# Mutations in a minibinder designed against a GNAT family N-acetyltransferase

The target was a GNAT family N-acetyltransferase from Microbacteriaceae, possibly a single domain of the protein. Its site comprised helical surfaces with neighbouring strands and loops, and was faced by a 64-residue binder of two helices joined by a loop. All structures and binding effects described here were computed, and however plausible, none was measured.

Target sequence: MQAKSWGELTTDELYSFVKLRTDVFFVEQKVDEEELDNRDQEPGTRHYWITDATGCAAYIRVLVNDQPEHLDARHIIGRVVVRADRRGEGLAQLLLAQALIDFAGHAMVLHAQVYVAPLYAKFGFVEFGEPFDEATIMHIGMYRQADS

Starting binder sequence: KKEIEELLKFFKKGRKSFQEFVYDEWKKAKKKGKGFSDEMLDLTGEIDDAFIDIIEWLRKELKK

Folding the sequences together gives this model.
Amino acid sequence: MQAKSWGELTTDELYSFVKLRTDVFFVEQKVDEEELDNRDQEPGTRHYWITDATGCAAYIRVLVNDQPEHLDARHIIGRVVVRADRRGEGLAQLLLAQALIDFAGHAMVLHAQVYVAPLYAKFGFVEFGEPFDEATIMHIGMYRQADS
Amino acid sequence: KKEIEELLKFFKKGRKSFQEFVYDEWKKAKKKGKGFSDEMLDLTGEIDDAFIDIIEWLRKELKK
Repeated sequence: MQAKSWGELTTDELYSFVKLRTDVFFVEQKVDEEELDNRDQEPGTRHYWITDATGCAAYIRVLVNDQPEHLDARHIIGRVVVRADRRGEGLAQLLLAQALIDFAGHAMVLHAQVYVAPLYAKFGFVEFGEPFDEATIMHIGMYRQADS
Repeated sequence: KKEIEELLKFFKKGRKSFQEFVYDEWKKAKKKGKGFSDEMLDLTGEIDDAFIDIIEWLRKELKK
């Protein structure tokens, strides 16, 4: 497992997880949102991924906003993705667990596809707001308070 | 071609309905103070992946 900010990445590492993100979100799922949103290079952004013999197998990103999205949460988990042949092995959960350790002093938010909400709830995330449709997929905001 | 388009529409709607069903079942469990088991999380994830695979296969058929 690797955890790095933009300035710590090699070009091979960057290409590897961007390839995974675009393969899943653009090619497989046909998400029509901007994948490269100019936030990967922000100094507060953290990139978490797992590599195997064929490349990046799983990835998540943690952003930091100037303003909280919900309550005190300035940190946002997103771009949660696992390569199709590596799904069902708990790789996303390993990355999520590590990010929650690293950011234990900070409240966090994410926008979950609704069928994934039960997974995030096991990590202490609680729903907020109303479900919303994004690209024909229903989502719900979820919030986790900082560890004491 | 038209038939493939109708199948694609059917499975896209089916995926959305499945996701909402999972969410509704989870909310019922949560009201009882329970969550989903690891087995239930794995199963629901596998079913959504199967929907993705079917939808992608139909999109490829549409391009032929």

Each variant was built on and compared with the incumbent, the best design up to that point. Mutations always refer to the binder.

(1) Y23R with T44Y scored far below the starting design, and no reliable complex was predicted. Tyr23, in the binder's first helix, had rested against target Val114, Ala117 and Glu127 and hydrogen-bonded to the glutamate. Binder Thr44, in the second helix, had only grazed target Tyr115. Losing the aromatic ring was a plausible cause, although added bulk at 44 could also have interfered.

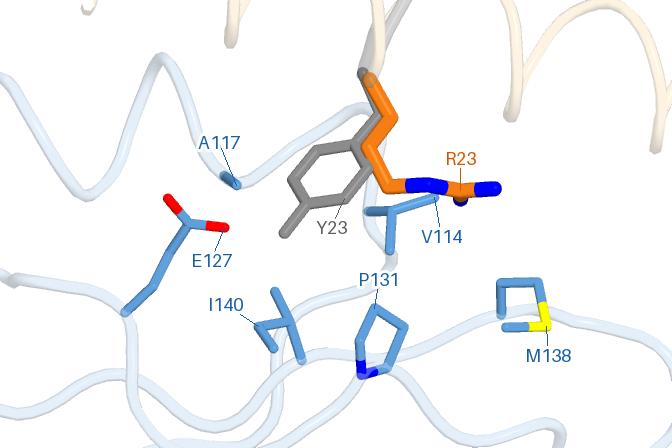
Y23R laid onto the earlier design's pose, with the old side chain gray, the new one orange and target residues, including Val114, Ala117 and Glu127, blue. Each close-up shows one of several predicted models, with close polar atoms joined by dashes; some don't hold up in repeat predictions, and the text doesn't count them.

(2) Y23F with E56R ranked level with the incumbent. Binder Phe23 lost touch with target Glu127 but lay against Val114, Ala117 and Ile140, suggesting that the ring mattered more than the hydroxyl. Arg56, in the binder's second helix, remained as peripheral as the glutamate it replaced.

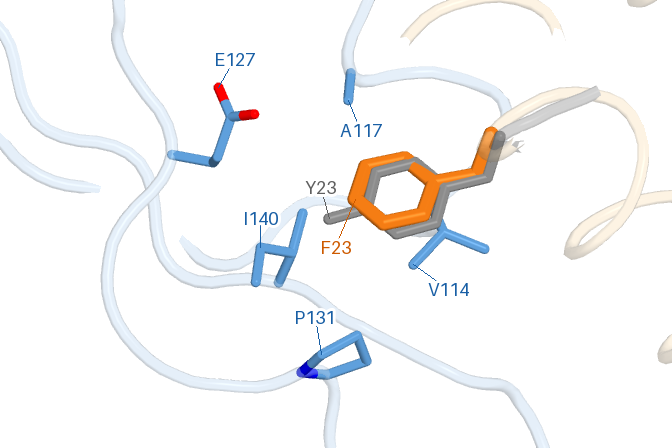
Y23F beside target Val114, Ala117, Glu127 and Ile140.

(3) Q19N with D48N left the ranking essentially unchanged. In the first helix, the shorter Asn19 gave up a hydrogen bond to target Gln113, while binder Arg15 gained one, perhaps compensating. In the second helix, Asn48 retained the aspartate's packing and hydrogen bond with target Tyr115.

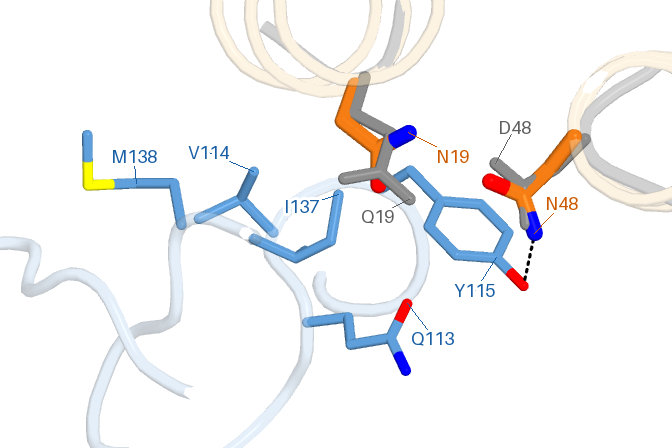
Q19N and D48N near target Gln113, Tyr115 and Ile137.

(4) L41I with E56H came out ahead in the prediction and became the incumbent. Ile41, early in the second helix, met the same target residues as leucine: Pro118, Leu119 and Lys122. His56 settled against target Val27 and Glu28, which the glutamate had scarcely reached. Removing a negative charge near Glu28 may have helped, but Arg56 had also done so without evident benefit, and neither mutation was tested alone.

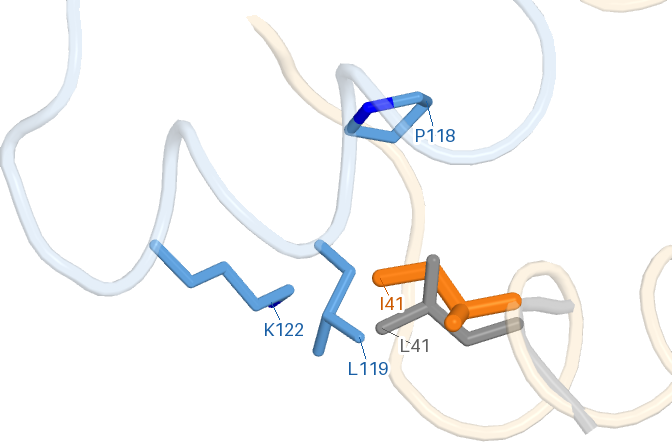
L41I beside target Pro118, Leu119 and Lys122.

(5) G35D with H56V was superior by the score, and both mutations were carried forward. Gly35, in the binder's loop, had made no lasting contact, whereas aspartate formed a salt bridge with target Lys122. Val56 touched target Glu28 but no longer Val27. Binder Arg59 gained a hydrogen bond to the backbone of Glu28, and binder Asp53 was no longer close to that residue's like charge. Any of these changes could have contributed.

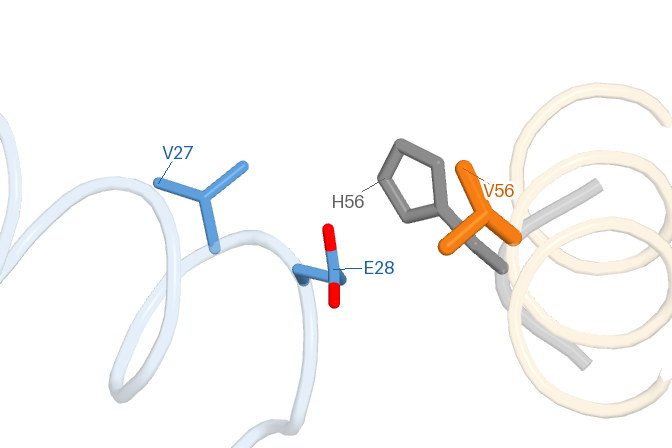
H56V beside target Val27 and Glu28.

(6) Q19H with I52V scored about even with the incumbent, which was retained. Binder His19 stayed against target Tyr115 but lost the Gln113 hydrogen bond and the Ile137 contact, and binder Glu20 left target Met138. Val52, in the second helix, still reached target Glu28. The lost contacts had little apparent net cost.

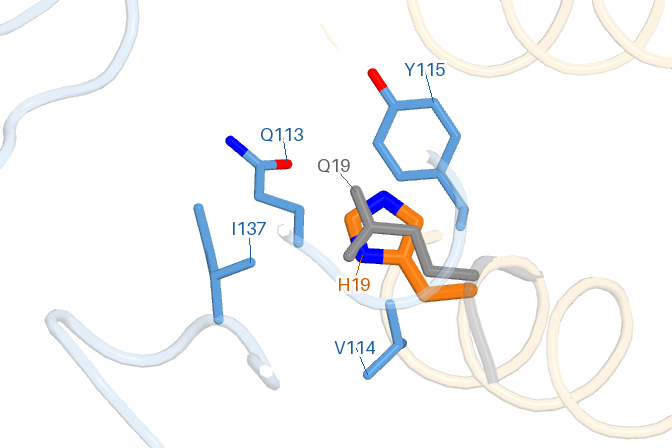
Q19H near target Gln113, Tyr115 and Ile137.

(7) E20H with R59S ranked lower. His20, in the first helix, preserved the contact with target Met138. Ser59, late in the second helix, lacked arginine's hydrogen bond to the backbone of target Glu28 and only brushed target Lys30, against which arginine had lain. The shorter reach at 59 seemed the likelier cause.

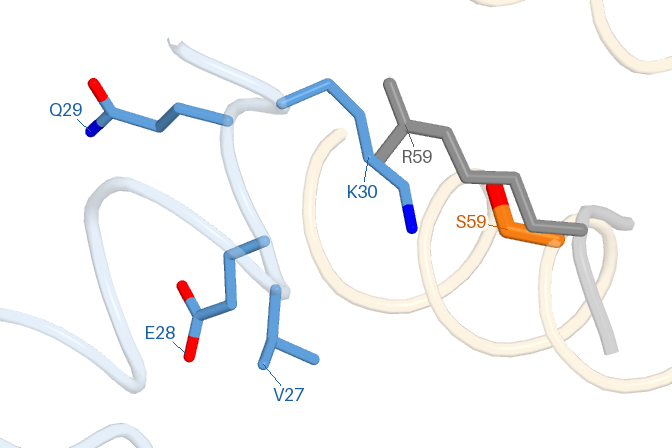
R59S near target Glu28 and Lys30.

(8) K16P with Y23V came out far behind, with no dependable binding mode predicted. Lys16, in the first helix, had formed a salt bridge with target Asp133, and proline can also distort a helix. Valine at 23 was probably too small to cover the target surface formed by Val114, Ala117, Glu127 and Ile140.

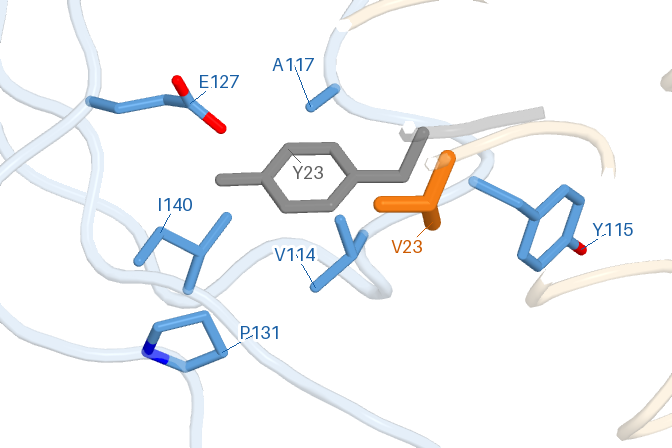
Y23V near target Val114, Ala117, Glu127 and Ile140.

(9) Q19H with I41R was inferior by the score. Binder His19 shed the same contacts as in variant 6, where the ranking had held, which pointed to position 41. Arginine there lost target Leu119 and placed a positive charge beside target Lys122. That lysine also lost its salt bridge to binder Asp35 and its hydrogen bond to the backbone of binder Phe36.

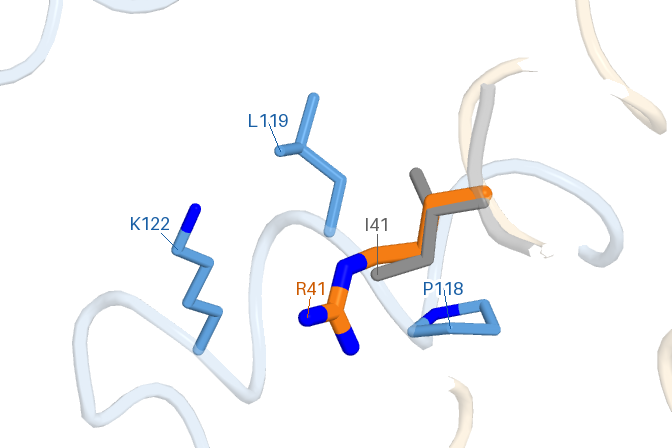
I41R beside target Pro118, Leu119 and Lys122.

(10) R15S with W26L ranked far lower, and the binder could not be placed with confidence. Both positions lay in the first helix. Arg15 had only skimmed target Gln113 and Ile137, whereas Trp26 had spanned target Ala117, Pro118, Ala121 and Glu127. The loss of the broad indole ring was therefore the more probable explanation.

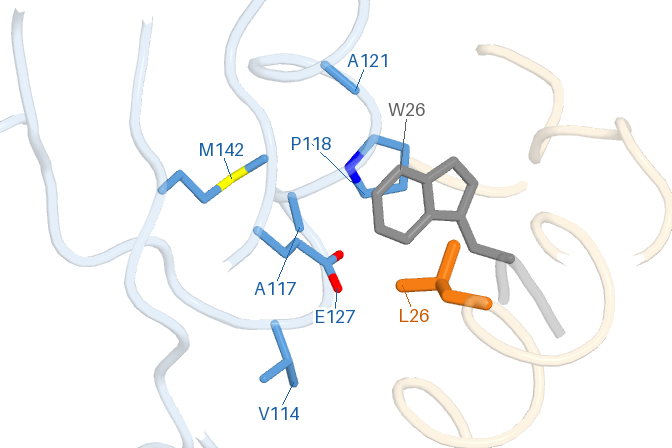
W26L near target Ala117, Pro118, Ala121 and Glu127.

(11) V22L with D35G scored below the incumbent. Val22, in the first helix, had leaned on target Tyr115, but leucine made no stable contact despite its greater length. Returning to glycine at 35 removed the salt bridge with target Lys122. Either loss could have accounted for the decline.

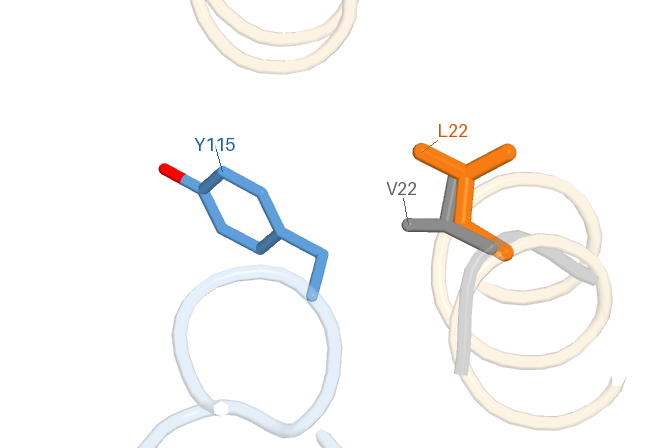
V22L near target Tyr115.

(12) I41K with D48N was markedly inferior by the score. Binder Asn48 again maintained its interactions with target Tyr115. Lys41 kept only target Pro118, and the binder loop's salt bridge and backbone hydrogen bond to target Lys122 disappeared, as they had with arginine. A positive side chain appeared ill suited to this largely nonpolar patch bordered by a lysine.

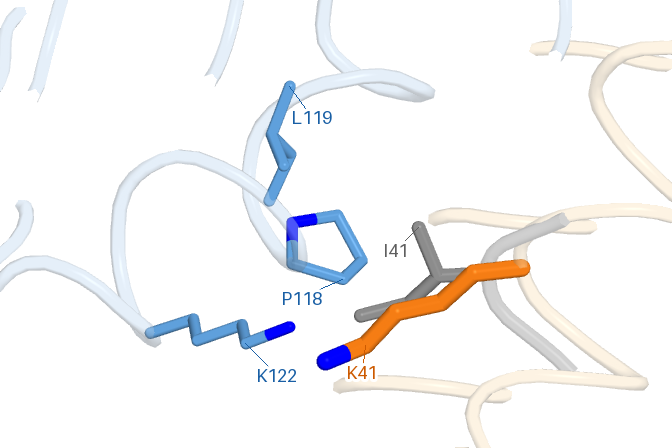
I41K near target Pro118, Leu119 and Lys122.

(13) D24K with D48N came out roughly level in the prediction. Position 24, in the first helix, made no persistent target contact with either charge, and Asn48 engaged target Tyr115 as aspartate had. This tolerance of D48N further implicated I41K in the preceding result.

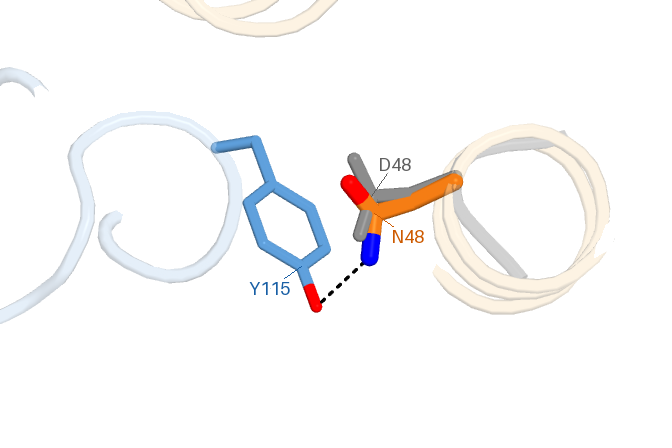
D48N beside target Tyr115.

(14) R15K with I52Y scored well below the incumbent, despite a new hydrogen bond from binder Tyr52 to target Glu28. Lys15 lost arginine's marginal contacts, binder Val56 parted from Glu28, and binder Gln19 no longer bonded to target Gln113. The bulky ring may have shifted the helices, but the contacts did not fully explain so large a drop.

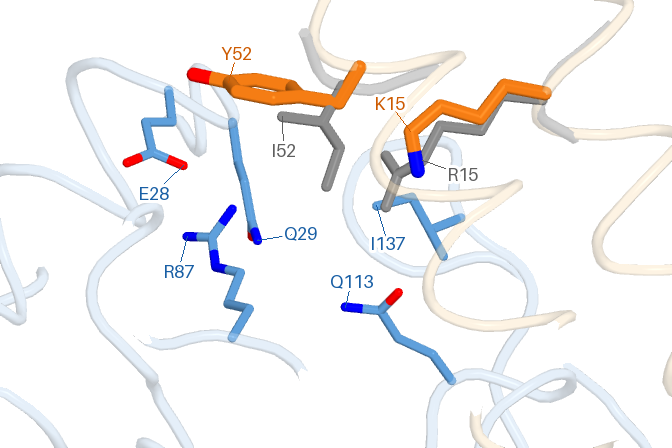
I52Y and R15K with target Glu28, Gln29, Gln113 and Ile137.

(15) Y23R with V56A fell far behind in the prediction. Binder Arg23 formed a salt bridge with target Glu127 but lost Ala117 and Ile140, while binder Lys30 lost its own bridge to Glu127. Ala56 hardly reached target Glu28, and the binder's Arg59 no longer bonded to that residue's backbone. Binder Asp49 gained a bridge to target Arg87 but approached the like charge of Glu28. The new ion pairs apparently could not replace the lost interactions.

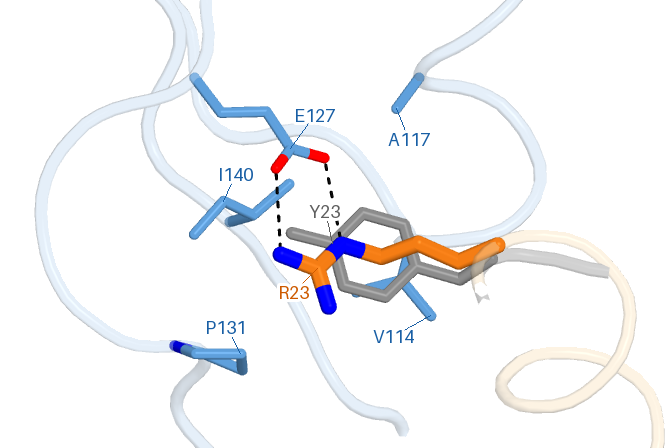
Y23R near target Val114, Ala117, Glu127 and Ile140.

(16) K27A with R59Y ranked below the incumbent. Lys27, in the first helix, had been only marginally in contact with target Glu127, and alanine lost even that. Tyr59 held neither of arginine's interactions with target Glu28 and Lys30. Together with the serine result, this suggested that 59 benefited from a long, flexible hydrogen-bond donor.

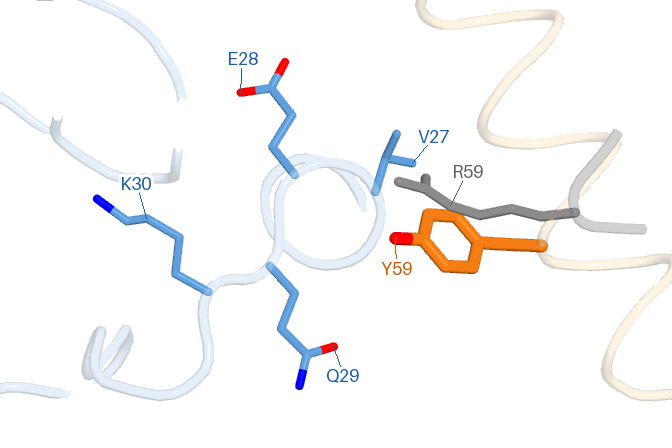
R59Y near target Glu28 and Lys30.

(17) K16P with K30E came out behind. Binder Pro16 lost the salt bridge to target Asp133 and only skirted Thr136 and Ile137. Glutamate at binder position 30, late in the first helix, turned an attraction to target Glu127 into a likely repulsion. A complex was still predicted with Pro16, which hinted that Y23V had driven the larger loss in variant 8.

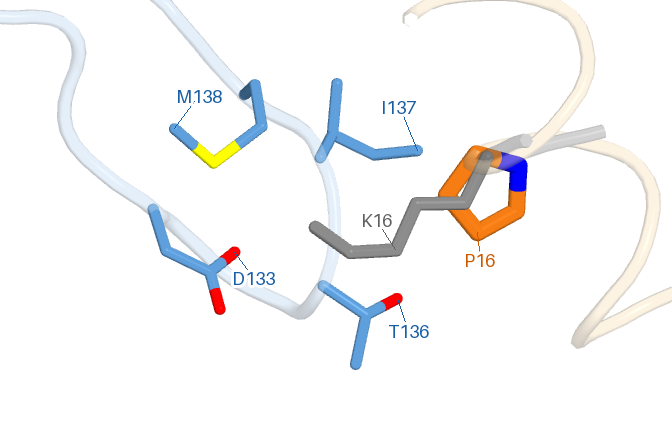
K16P near target Asp133, Thr136 and Ile137.

(18) Q19N with D48Y ranked higher and replaced the incumbent. Binder Asn19 hydrogen-bonded to the target backbone at Val114, Tyr115 and Met138. Tyr48 lay against target Tyr115 and, in place of the aspartate's bond to that residue, took over the Gln113 hydrogen bond formerly made by Gln19. Binder Arg15 settled onto target Ile137, while Lys16 lost its bridge to target Asp133. Asn19 had not made these backbone bonds in variant 3, so the two mutations may have cooperated, although the background also differed.

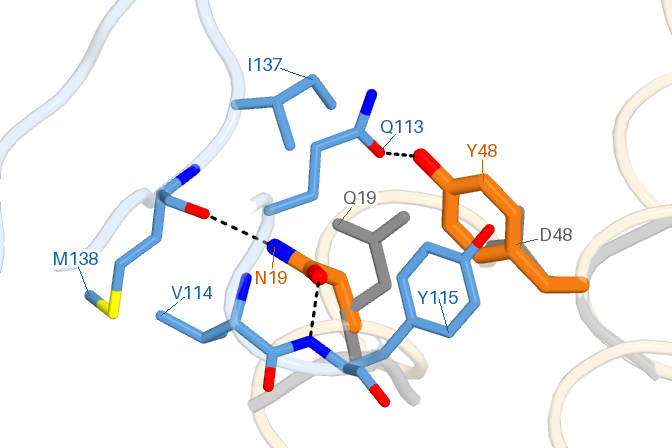
Q19N and D48Y with target Gln113, Val114, Tyr115 and Met138.

(19) I41Y with R59Y was far inferior by the score and yielded no trustworthy complex. The mutations removed the isoleucine seated on target Pro118, Leu119 and Lys122 and the arginine reaching target Glu28 and Lys30. R59Y had accompanied a smaller decline in variant 16, so crowding by the tyrosine at 41 was a plausible additional cause.

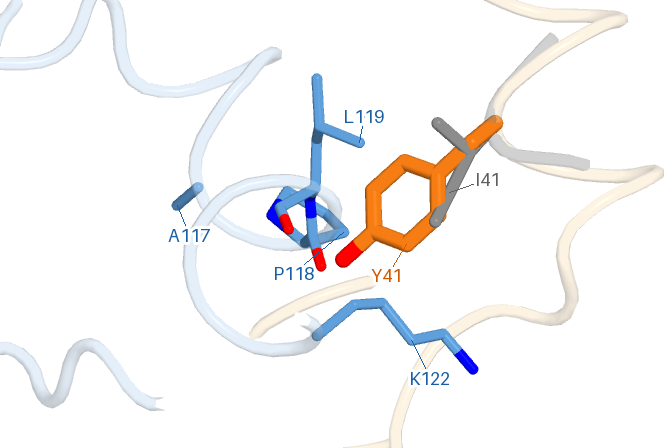
I41Y laid onto the earlier design's pose, near target Pro118, Leu119 and Lys122.

Variant 18 was the best design overall. It differed from the start by Q19N, G35D, L41I, D48Y and E56V, ranked far higher, and had a confidently predicted interface.

Final binder sequence: KKEIEELLKFFKKGRKSFNEFVYDEWKKAKKKGKDFSDEMIDLTGEIYDAFIDIIVWLRKELKK

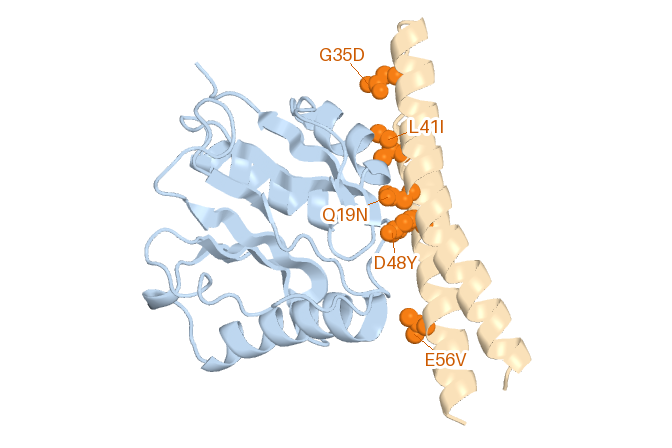
The final complex, with the target pale blue, the binder pale orange and side chains that differ from the start as orange spheres.

For this target, the predictions favored aromatic and aliphatic packing on the surface from target Val114 to Lys122. That meant tyrosine or phenylalanine at binder position 23, tryptophan at 26, valine at 22 and a branched aliphatic residue at 41. Binder Asn19 and Tyr48 together suited the region around target Gln113 and Tyr115. At the edges, the favored arrangement paired binder Asp35 and the Phe36 backbone with target Lys122, and binder Lys30 with target Glu127. Near target Glu28, it placed modest aliphatic side chains at 52 and 56 and arginine at 59.

The predictions disfavored nonaromatic residues at binder positions 23 and 26, a positive charge or tyrosine at 41, tyrosine at 52, a negative charge at 30, proline at 16 and replacement of Arg59. Because mutations always came in pairs, these preferences remained inferences, best supported at 23, 41 and 59, where different substitutions pointed the same way.